The target is dihydrolipoyl dehydrogenase from Bacillota.

Target sequence: METSVKGIYAIGDVTGKIQLAHVASAQGLVAASNAAGFIRTMDYAVVPGCIYTSPEIATVGLTEAEAARRGHKVKVGKFPVGANGKSMIEGEREGIIKIITDSETGKILGAHIMAPRATDMISEICVAMKLEAPVKEIADTIHPHPTVSEIIMEAAFDVEGLCIHKK

Starting antibody Fv, numbered sequentially along each chain: VH: QVQLQQSGAELVKPGASVKISCKASGVIFDEIIINWVKQRPGKGLEWIGQIDPVDGTTNYNGKFKGKATLTADKSSSTAYMQLSSLSSEDSAVYFCARKNFFLPIDGMVYWGQGTSVTVSS VL: DIQMTQTTSSLSASLGDRVTISCRASQDIRGDVNWYQQKPDGTVKLLIYYATLLQSGVPSRFSGSGSGTDYSLTISNLEQEDIATYFCQQDRTLPLTFGGGTKLEIK

The predicted pose of the binder on its target:
């Protein structure tokens, strides 16, 4: 498999099986637990996907289409990386974050980050999703300044149109 | 390497129907939404509708309800648009297009080459 | 439905010029606008998404700006290959809608 911008091809090959290295390690733990008489299952709903391009790409959960197919009425928050203070300091102008939520419950259904260090940041969203936290909890969490991770807070605010730095 | 390959030009008579195909390659078909766009000669672009091949869900521009019918065949990775009751106003180039399936890019990054439909008696 | 208006239907400019093409939405679209280039052979290409973000492989002389209802595409240092028609498109609500297009010619 060629990689560069072509790292996208590898993602397309794994959709039916969730075959990333971190999934394979967790699957081994599940098998060992079952062999020892414990019942353990994987939570496939919260498995991040990572592509190590420039900028990095990280995703978790549902797309807008997948959320609609499951009957969710969605709200989407977005924030461009170029409007982030740390990214401006570093000269990083490319990228965007998208957070997909259930409009009735506020629960995070998925997120898609294209940004510097996106693969280091996606776990914040994974933990929030595992705990079934409403997106408001991210928006209300103090994020250190200046950091690229503030884009997560801004996208969470944007779900309701309250983004401070977008304009 | 992702391509959307459309069927060839059609010359049809008023009142007939035509079915245009759009074959996707280099992507898992049930991970994408296929959009259809009309362009009359010398005119701008009009969105006709979209189809999700996973469950066949469609969204139509109200202007094209009853005119266009969108379907998809997962086994051949092909989306179809049928245009019915053709008239001269349906003479146009028709595009299929899609967004990136993974990246948070909302624009239609991939476009088919277009299919010319000419309605004449 | 959200209407997208490009009041300038055609523009003529010289090589090396800076050109700005305007687009207005009928309501606030919060940056959900994309810009497309259609070459004379009919080929369509995404240039800008989410109002300001440059699509991969697009020359940096293209840029997008705007907020609310008013958006612009700017081409700096105009080149011969930029002969095309330029469309804005809102992606806020279905049905997706395009502006009427602005045809750019090099004099």
């Amino acid at each position: 498999m060629e990689t560069s911008v072509k790292g996208i091809y590898a993602i397309g090959d794994v959709t039916g099986k969730i075959q990333l290295a971190h999934v394979a390690s967790a699957q081994g733990l599940v098998a060992a637990s079952n062999a020892a008489g414990f019942i353990r299952t994987m939570d496939y709903a919260v498995v991040p996907g990572c592509i190590y391009t420039s900028p990095e790409i990280a995703t978790v959960g549902l797309t807008e289409a997948e959320a609609a197919r499951r009957g969710h009425k969605v709200k989407v928050g977005k924030f461009p990386v170029g409007a982030n203070g740390k990214s401006m300091i570093e000269g990083e102008r490319e990228g965007i974050i998208k957070i997909i939520t259930d409009s009735e419950t506020g629960k995070i259904l998925g997120a898609h980050i294209m940004a510097p260090r996106a693969t280091d940041m996606i776990s914040e969203i994974c933990v929030a999703m595992k705990l079934e936290a409403p997106v408001k909890e991210i928006a209300d969490t103090i994020h250190p300044h200046p950091t690229v991770s503030e884009i997560i807070m801004e996208a969470a605010f944007d779900v309701e149109g309250l983004c401070i730095h977008k304009k | 390497q992702v391509q959307l390959q459309q069927s060839g030009a059609e010359l049809v008579k008023p009142g007939a129907s035509v079915k245009i195909s759009c074959k996707a390659s280099g992507v898992i078909f049930d991970e994408i939404i296929i959009n259809w766009v009309k362009q009359r000669p010398g005119k701008g672009l009009e969105w006709i509708g979209q189809i999700d091949p996973v469950d066949g869900t469609t969204n139509y521009n109200g202007k094209f309800k009853g005119k266009a019918t969108l379907t998809a065949d997962k086994s051949s990775s092909t989306a179809y648009m049928q245009l019915s009751s053709l008239s001269s106003e349906d003479s146009a180039v028709y595009f299929c297009a899609r967004k990136n399936f993974f990246l948070p890019i909302d624009g239609m990054v991939y476009w088919g080459q277009g299919t010319s439909v000419t309605v004449s008696s | 439905d959200i209407q997208m208006t490009q009041t300038t239907s055609s523009l003529s400019a010289s090589l090396g010029d800076r050109v700005t093409i305007s687009c207005r939405a009928s309501q606030d679209i919060r940056g959900d606008v994309n810009w497309y280039q259609q070459k004379p052979d009919g080929t369509v290409k995404l240039l800008i998404y989410y109002a300001t973000l440059l699509q991969s492989g697009v020359p940096s002389r293209f840029s997008g700006s705007g907020s609310g209802t008013d958006y612009s595409l700017t081409i700096s240092n105009l080149e011969q290959e930029d002969i095309a028609t330029y469309f804005c498109q809102q992606d806020r609500t279905l049905p997706l809608t395009f502006g009427g297009g602005t045809k750019l010619e090099i004099k």

All structures and binding outcomes here are computed predictions, not measurements.

## Mutant 1

VL Gly31, in CDR-L1, has no steady target contact. With asparagine in its place, is the binder predicted to hold on any differently?

Result: Yes, it holds on better in the prediction, and this becomes the working design. The pose shifts, but Asn31 makes no steady contact either, so its contacts don't explain the gain.

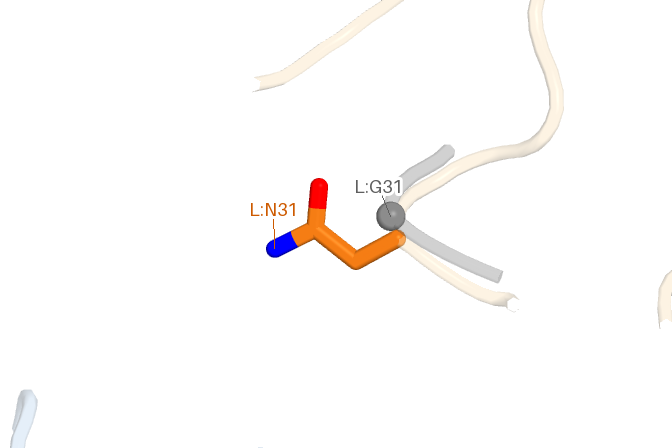
Asparagine in place of VL Gly31, with no target residue near enough to draw; close-ups show old side chains gray, new ones orange and target residues blue. Here and below, any dashes link polar atoms that lie close in one sampled model; a bond that most other predictions lack is treated as absent in the text.

## Mutant 2

VH Ile28 has no steady target contact, while VH Asp55 rests against target Arg69. Would serine in place of Ile28 and tryptophan in place of Asp55 make the modelled complex more or less stable?

Result: Much less stable. Ser28 makes no steady contact, Trp55 lies against Arg69, and the shifted pose separates VH Phe102 from target Ile51. Losing a negative charge near the arginine may matter, though neither substitution is isolated.

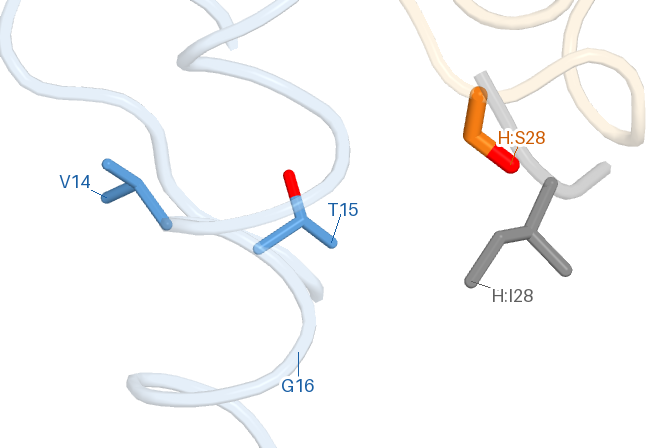
Serine in place of VH Ile28, with target Val14, Thr15 and Gly16.

## Mutant 3

VH Leu103, in CDR-H3, packs against Ile57 on a target strand. Is glycine in its place an upgrade for predicted binding?

Result: No, it's a large downgrade. The pose moves, and Gly103 only grazes target Lys98 and His112. Glycine probably gives up hydrophobic packing and loosens the loop.

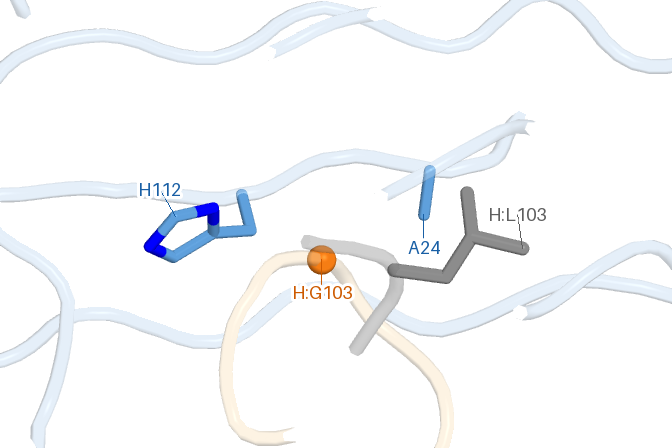
Glycine in place of VH Leu103, with target Ala24 and His112, the old binder overlaid on the new pose.

## Mutant 4

VH Leu103 contacts target Ile57, and VL Leu53, in CDR-L2, contacts target Pro80 and Ile96. Do valine in place of Leu103 and tryptophan in place of Leu53 reduce the predicted hold?

Result: Yes, greatly, and no reliable binding arrangement emerges. Valine may be too short or tryptophan too bulky; their effects cannot be separated.

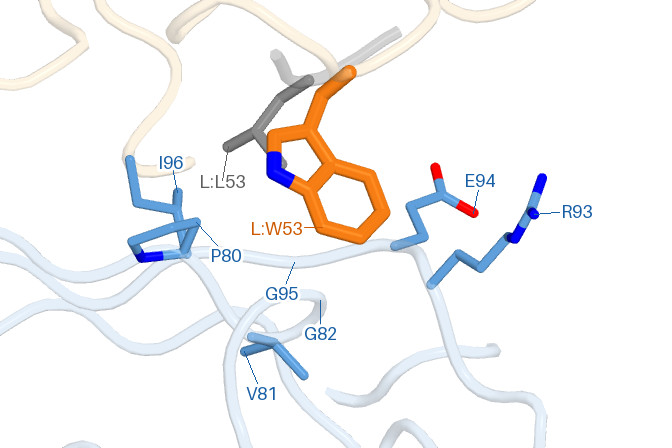
Tryptophan in place of VL Leu53, with target residues including Pro80, Glu94 and Ile96.

## Mutant 5

VH Ile28, in CDR-H1, makes no lasting target contact. If we swap in aspartate, does the predicted hold change?

Result: Not really, and the working design stays. Despite a shifted pose, Asp28 also finds no steady partner, which probably explains why the charge is tolerated.

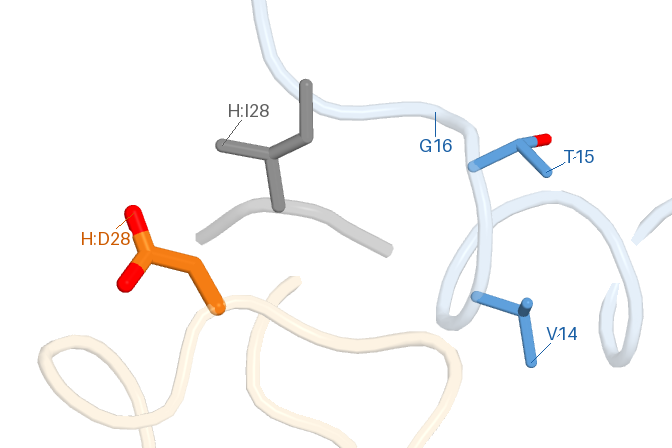
Aspartate in place of VH Ile28, with target Val14, Thr15 and Gly16.

## Mutant 6

VH Asp106, in CDR-H3, forms salt bridges with target Lys78 and Lys98 but sits near the like-charged target Glu64. With tyrosine in its place, would the modelled complex be more or less stable?

Result: Far less stable, with no trustworthy pose. Pairing with the lysines apparently outweighs any repulsion from Glu64, and a bulky neutral ring cannot replace it.

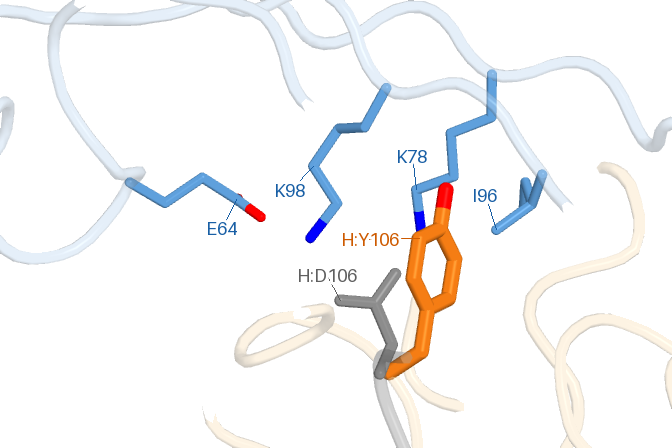
Tyrosine in place of VH Asp106, overlaid on the earlier pose, with target Glu64, Lys78, Ile96 and Lys98.

## Mutant 7

VL Leu53 lies against target Pro80 and Ile96. Does lysine in its place improve on the working design's predicted binding?

Result: No, it's a steep downgrade, and the binder cannot be placed with confidence. A long, charged side chain probably suits this nonpolar patch poorly.

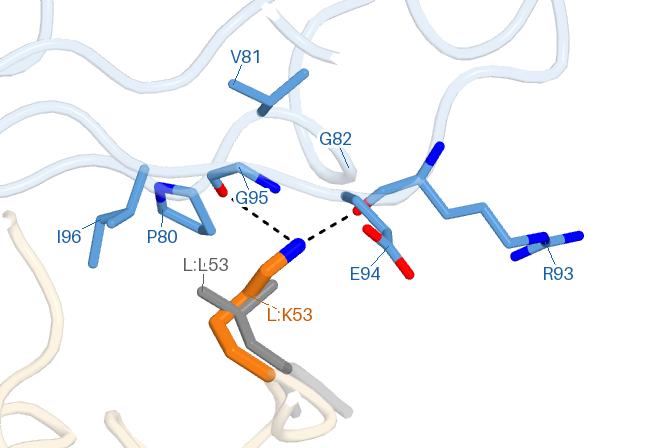
Lysine in place of VL Leu53, with target residues including Pro80, Arg93 and Ile96.

## Mutant 8

VH Ile33 packs against Ala65 on a target helix, and VH Ile105 brushes target Met114. Do leucine in place of Ile33 and valine in place of Ile105 weaken the predicted hold?

Result: Yes, the hold is reduced. In the shifted pose Leu33 only skims Ala65, while Val105 still brushes Met114. Looser packing may contribute, but either substitution could be responsible.

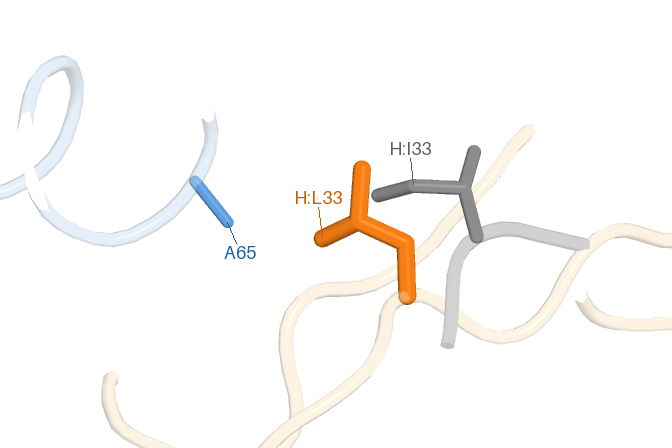
Leucine in place of VH Ile33, with target Ala65.

## Mutant 9

VL Thr52, in CDR-L2, has no steady target partner. With serine in its place, is the binder expected to hold on differently?

Result: Not really, so threonine stays. The pose shifts, but Ser52 also lacks steady contact, and the missing methyl group seems unimportant.

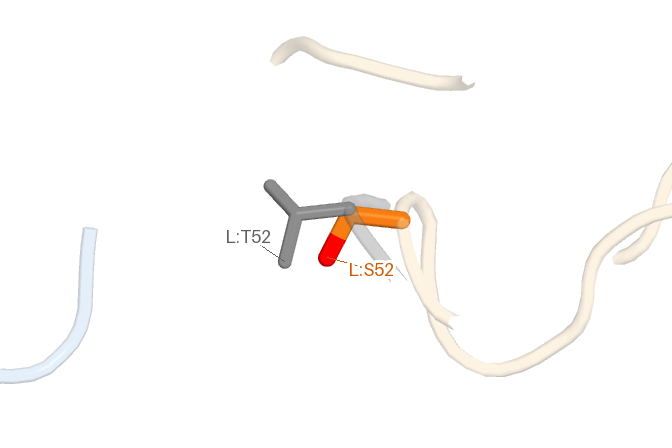
Serine in place of VL Thr52, with no target residue near enough to draw.

## Mutant 10

VH Val54, in CDR-H2, packs against target Arg69. If tyrosine replaced it, would the computed complex gain or lose stability?

Result: It loses stability. Tyr54 still packs against Arg69, so the contacts offer no clear explanation, though the shifted pose may reflect trouble fitting the ring.

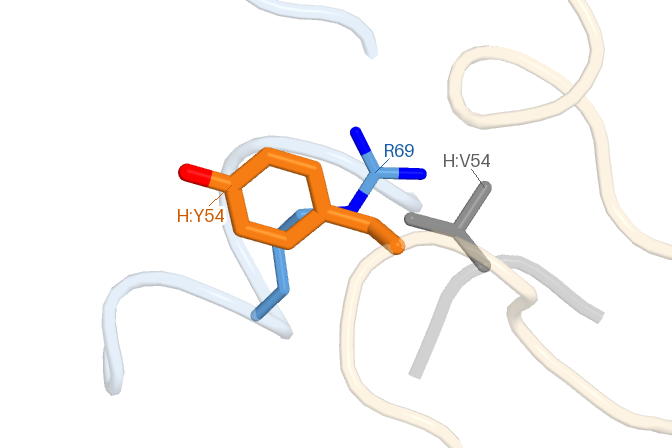
Tyrosine in place of VH Val54, with target Arg69.

## Mutant 11

VH Glu31, in CDR-H1, just grazes target Arg69. Is lysine in its place an upgrade for predicted binding?

Result: No, it's a sideways move and is not kept. The pose shifts, Lys31 grazes target Glu66, and VL Ser67 picks up target Lys167. Trading one glancing contact for another apparently matters little.

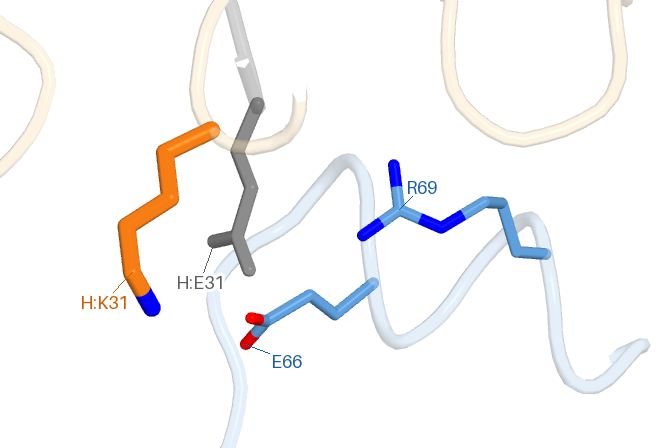
Lysine in place of VH Glu31, with target Glu66 and Arg69.

## Mutant 12

VH Ile28 has no steady contact with the target. Does glutamine in its place reduce the predicted hold?

Result: No, the hold is about the same, and isoleucine stays. The pose moves, and Gln28 makes no steady contact. This position's tolerance suggests that Trp55 was the likelier problem in mutant 2.

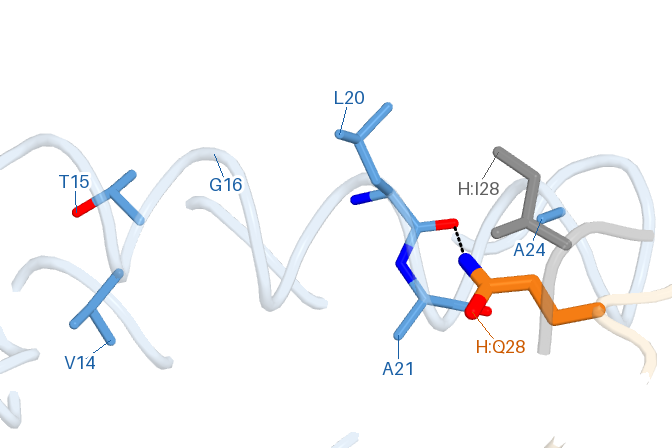
Glutamine in place of VH Ile28, with target residues including Val14, Leu20 and Ala24.

## Mutant 13

VL Tyr50, in CDR-L2, packs against target Lys78, Pro80 and Ile96. If we swap in valine, does the predicted hold change?

Result: Yes, it weakens sharply, leaving no dependable pose. Valine is probably too small to cover the surface that the aromatic ring spans.

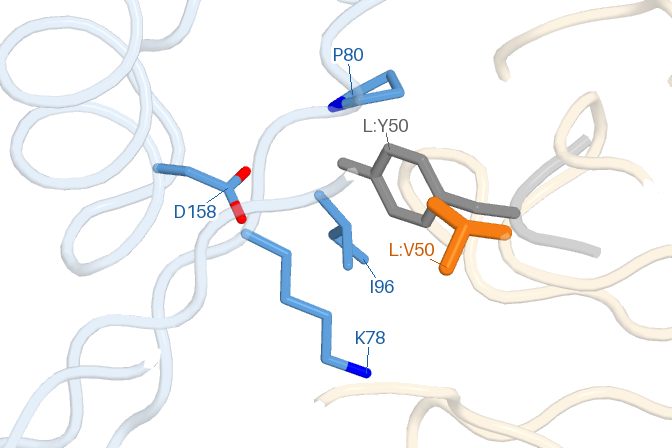
Valine in place of VL Tyr50, with target Lys78, Pro80, Ile96 and Asp158.

## Mutant 14

VH Phe101 brushes target Thr63, and VL Leu53 contacts target Pro80 and Ile96. Would aspartate in place of Phe101 and valine in place of Leu53 make the modelled complex more or less stable?

Result: More stable, and both substitutions enter the working design. Asp101 grazes target Thr63 and Ala65, while Val53 packs against target Pro80, Glu94 and Gly95. As the pose shifts, VH Phe102 gains a backbone hydrogen bond to target His112, and VL Tyr49 meets target Ile96.

VH Ile33 loses its packing with target Ala65, as does VH Asp52 with target Arg69, and VL Arg30 loses a hydrogen bond to the backbone of target Asp158. Compact valine may let the binder settle more snugly, but neither substitution can claim the credit alone.

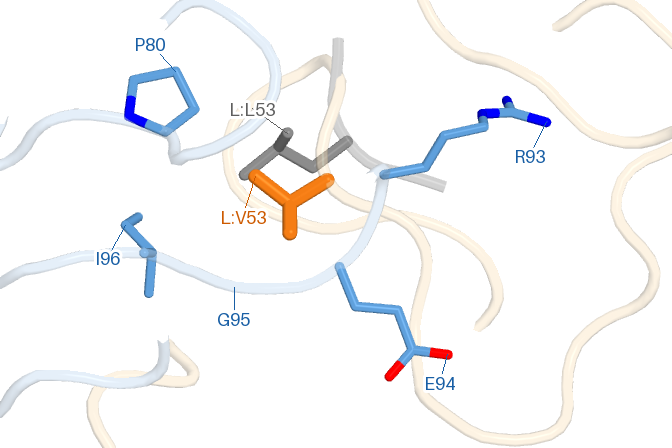
Valine in place of VL Leu53, with target Pro80, Arg93, Glu94, Gly95 and Ile96.

## Mutant 15

VH Asp52 forms a salt bridge with target Arg69, and VH Leu103 packs against target Ile57. Are leucine in place of Asp52 and asparagine in place of Leu103 an upgrade for predicted binding?

Result: No, they are a large downgrade. Leu52 only skims target Ala65 and Arg69, and Asn103 skims target Ile57 and Met114. In the shifted pose VH Phe102 leaves target Thr59, although VL Arg30 regains its hydrogen bond. The lost charge pair and the lost hydrophobic packing could both contribute.

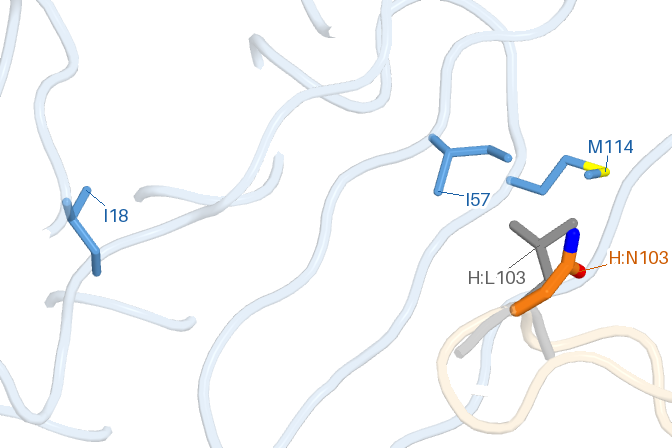
Asparagine in place of VH Leu103, with target Ile18, Ile57 and Met114.

## Mutant 16

VH Phe102 packs against target Leu29 and Thr59 and makes a backbone hydrogen bond to target His112. VL Tyr50 covers target Lys78, Pro80 and Ile96. Do methionine in place of Phe102 and glycine in place of Tyr50 reduce the predicted hold?

Result: Yes, the hold is reduced. The pose moves, Met102 meets target Ile11 instead, and Gly50 has no steady contact. Losing either aromatic ring could explain the decline.

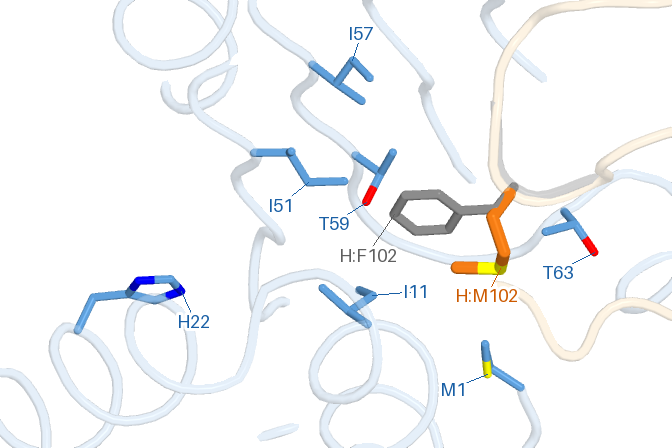
Methionine in place of VH Phe102, with target residues including Ile11, Ile57 and Thr59.

## What this target wants

The best design is mutant 14, carrying VL Asn31, VH Asp101 and VL Val53. It is predicted to bind far better than the starting antibody, with a confidently modelled interface.

Final sequence: VH: QVQLQQSGAELVKPGASVKISCKASGVIFDEIIINWVKQRPGKGLEWIGQIDPVDGTTNYNGKFKGKATLTADKSSSTAYMQLSSLSSEDSAVYFCARKNDFLPIDGMVYWGQGTSVTVSS VL: DIQMTQTTSSLSASLGDRVTISCRASQDIRNDVNWYQQKPDGTVKLLIYYATVLQSGVPSRFSGSGSGTDYSLTISNLEQEDIATYFCQQDRTLPLTFGGGTKLEIK

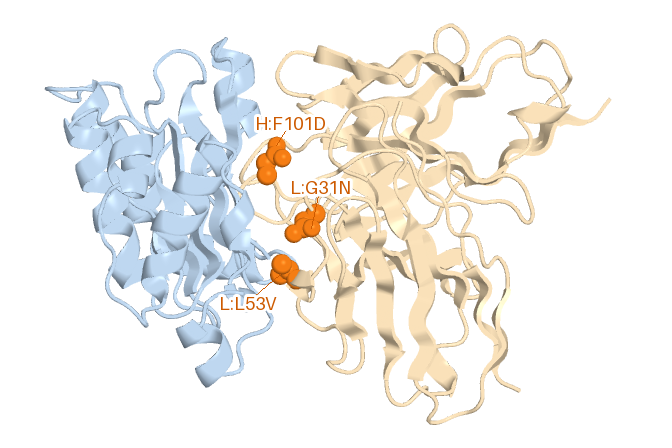
The final complex, with the target pale blue, the binder pale orange and side chains that differ from the start as orange spheres.

The predictions favor a hydrophobic CDR-H3 against the target's strands. VH Phe102 meets target Thr59 and the helical Leu29, VH Leu103 meets target Ile57, and VH Pro104 lies against target Ile96, Lys98, His112 and Met114. Beside it, they favor an aromatic ring at VL 50 and a compact nonpolar side chain at VL 53, both against target Pro80.

They also favor keeping complementary charges: VH Asp106 with target Lys78 and Lys98, and VH Asp52 with target Arg69. VL Asp32 pairs with target Lys78 and VL Arg30 with target Asp158, though neither was varied. VH 28, VH 31 and VL 52 appear tolerant.

The predictions disfavor removing those acidic VH anchors, shrinking VH Leu103 or VL Tyr50, putting lysine at VL 53, and placing large rings beside target Arg69.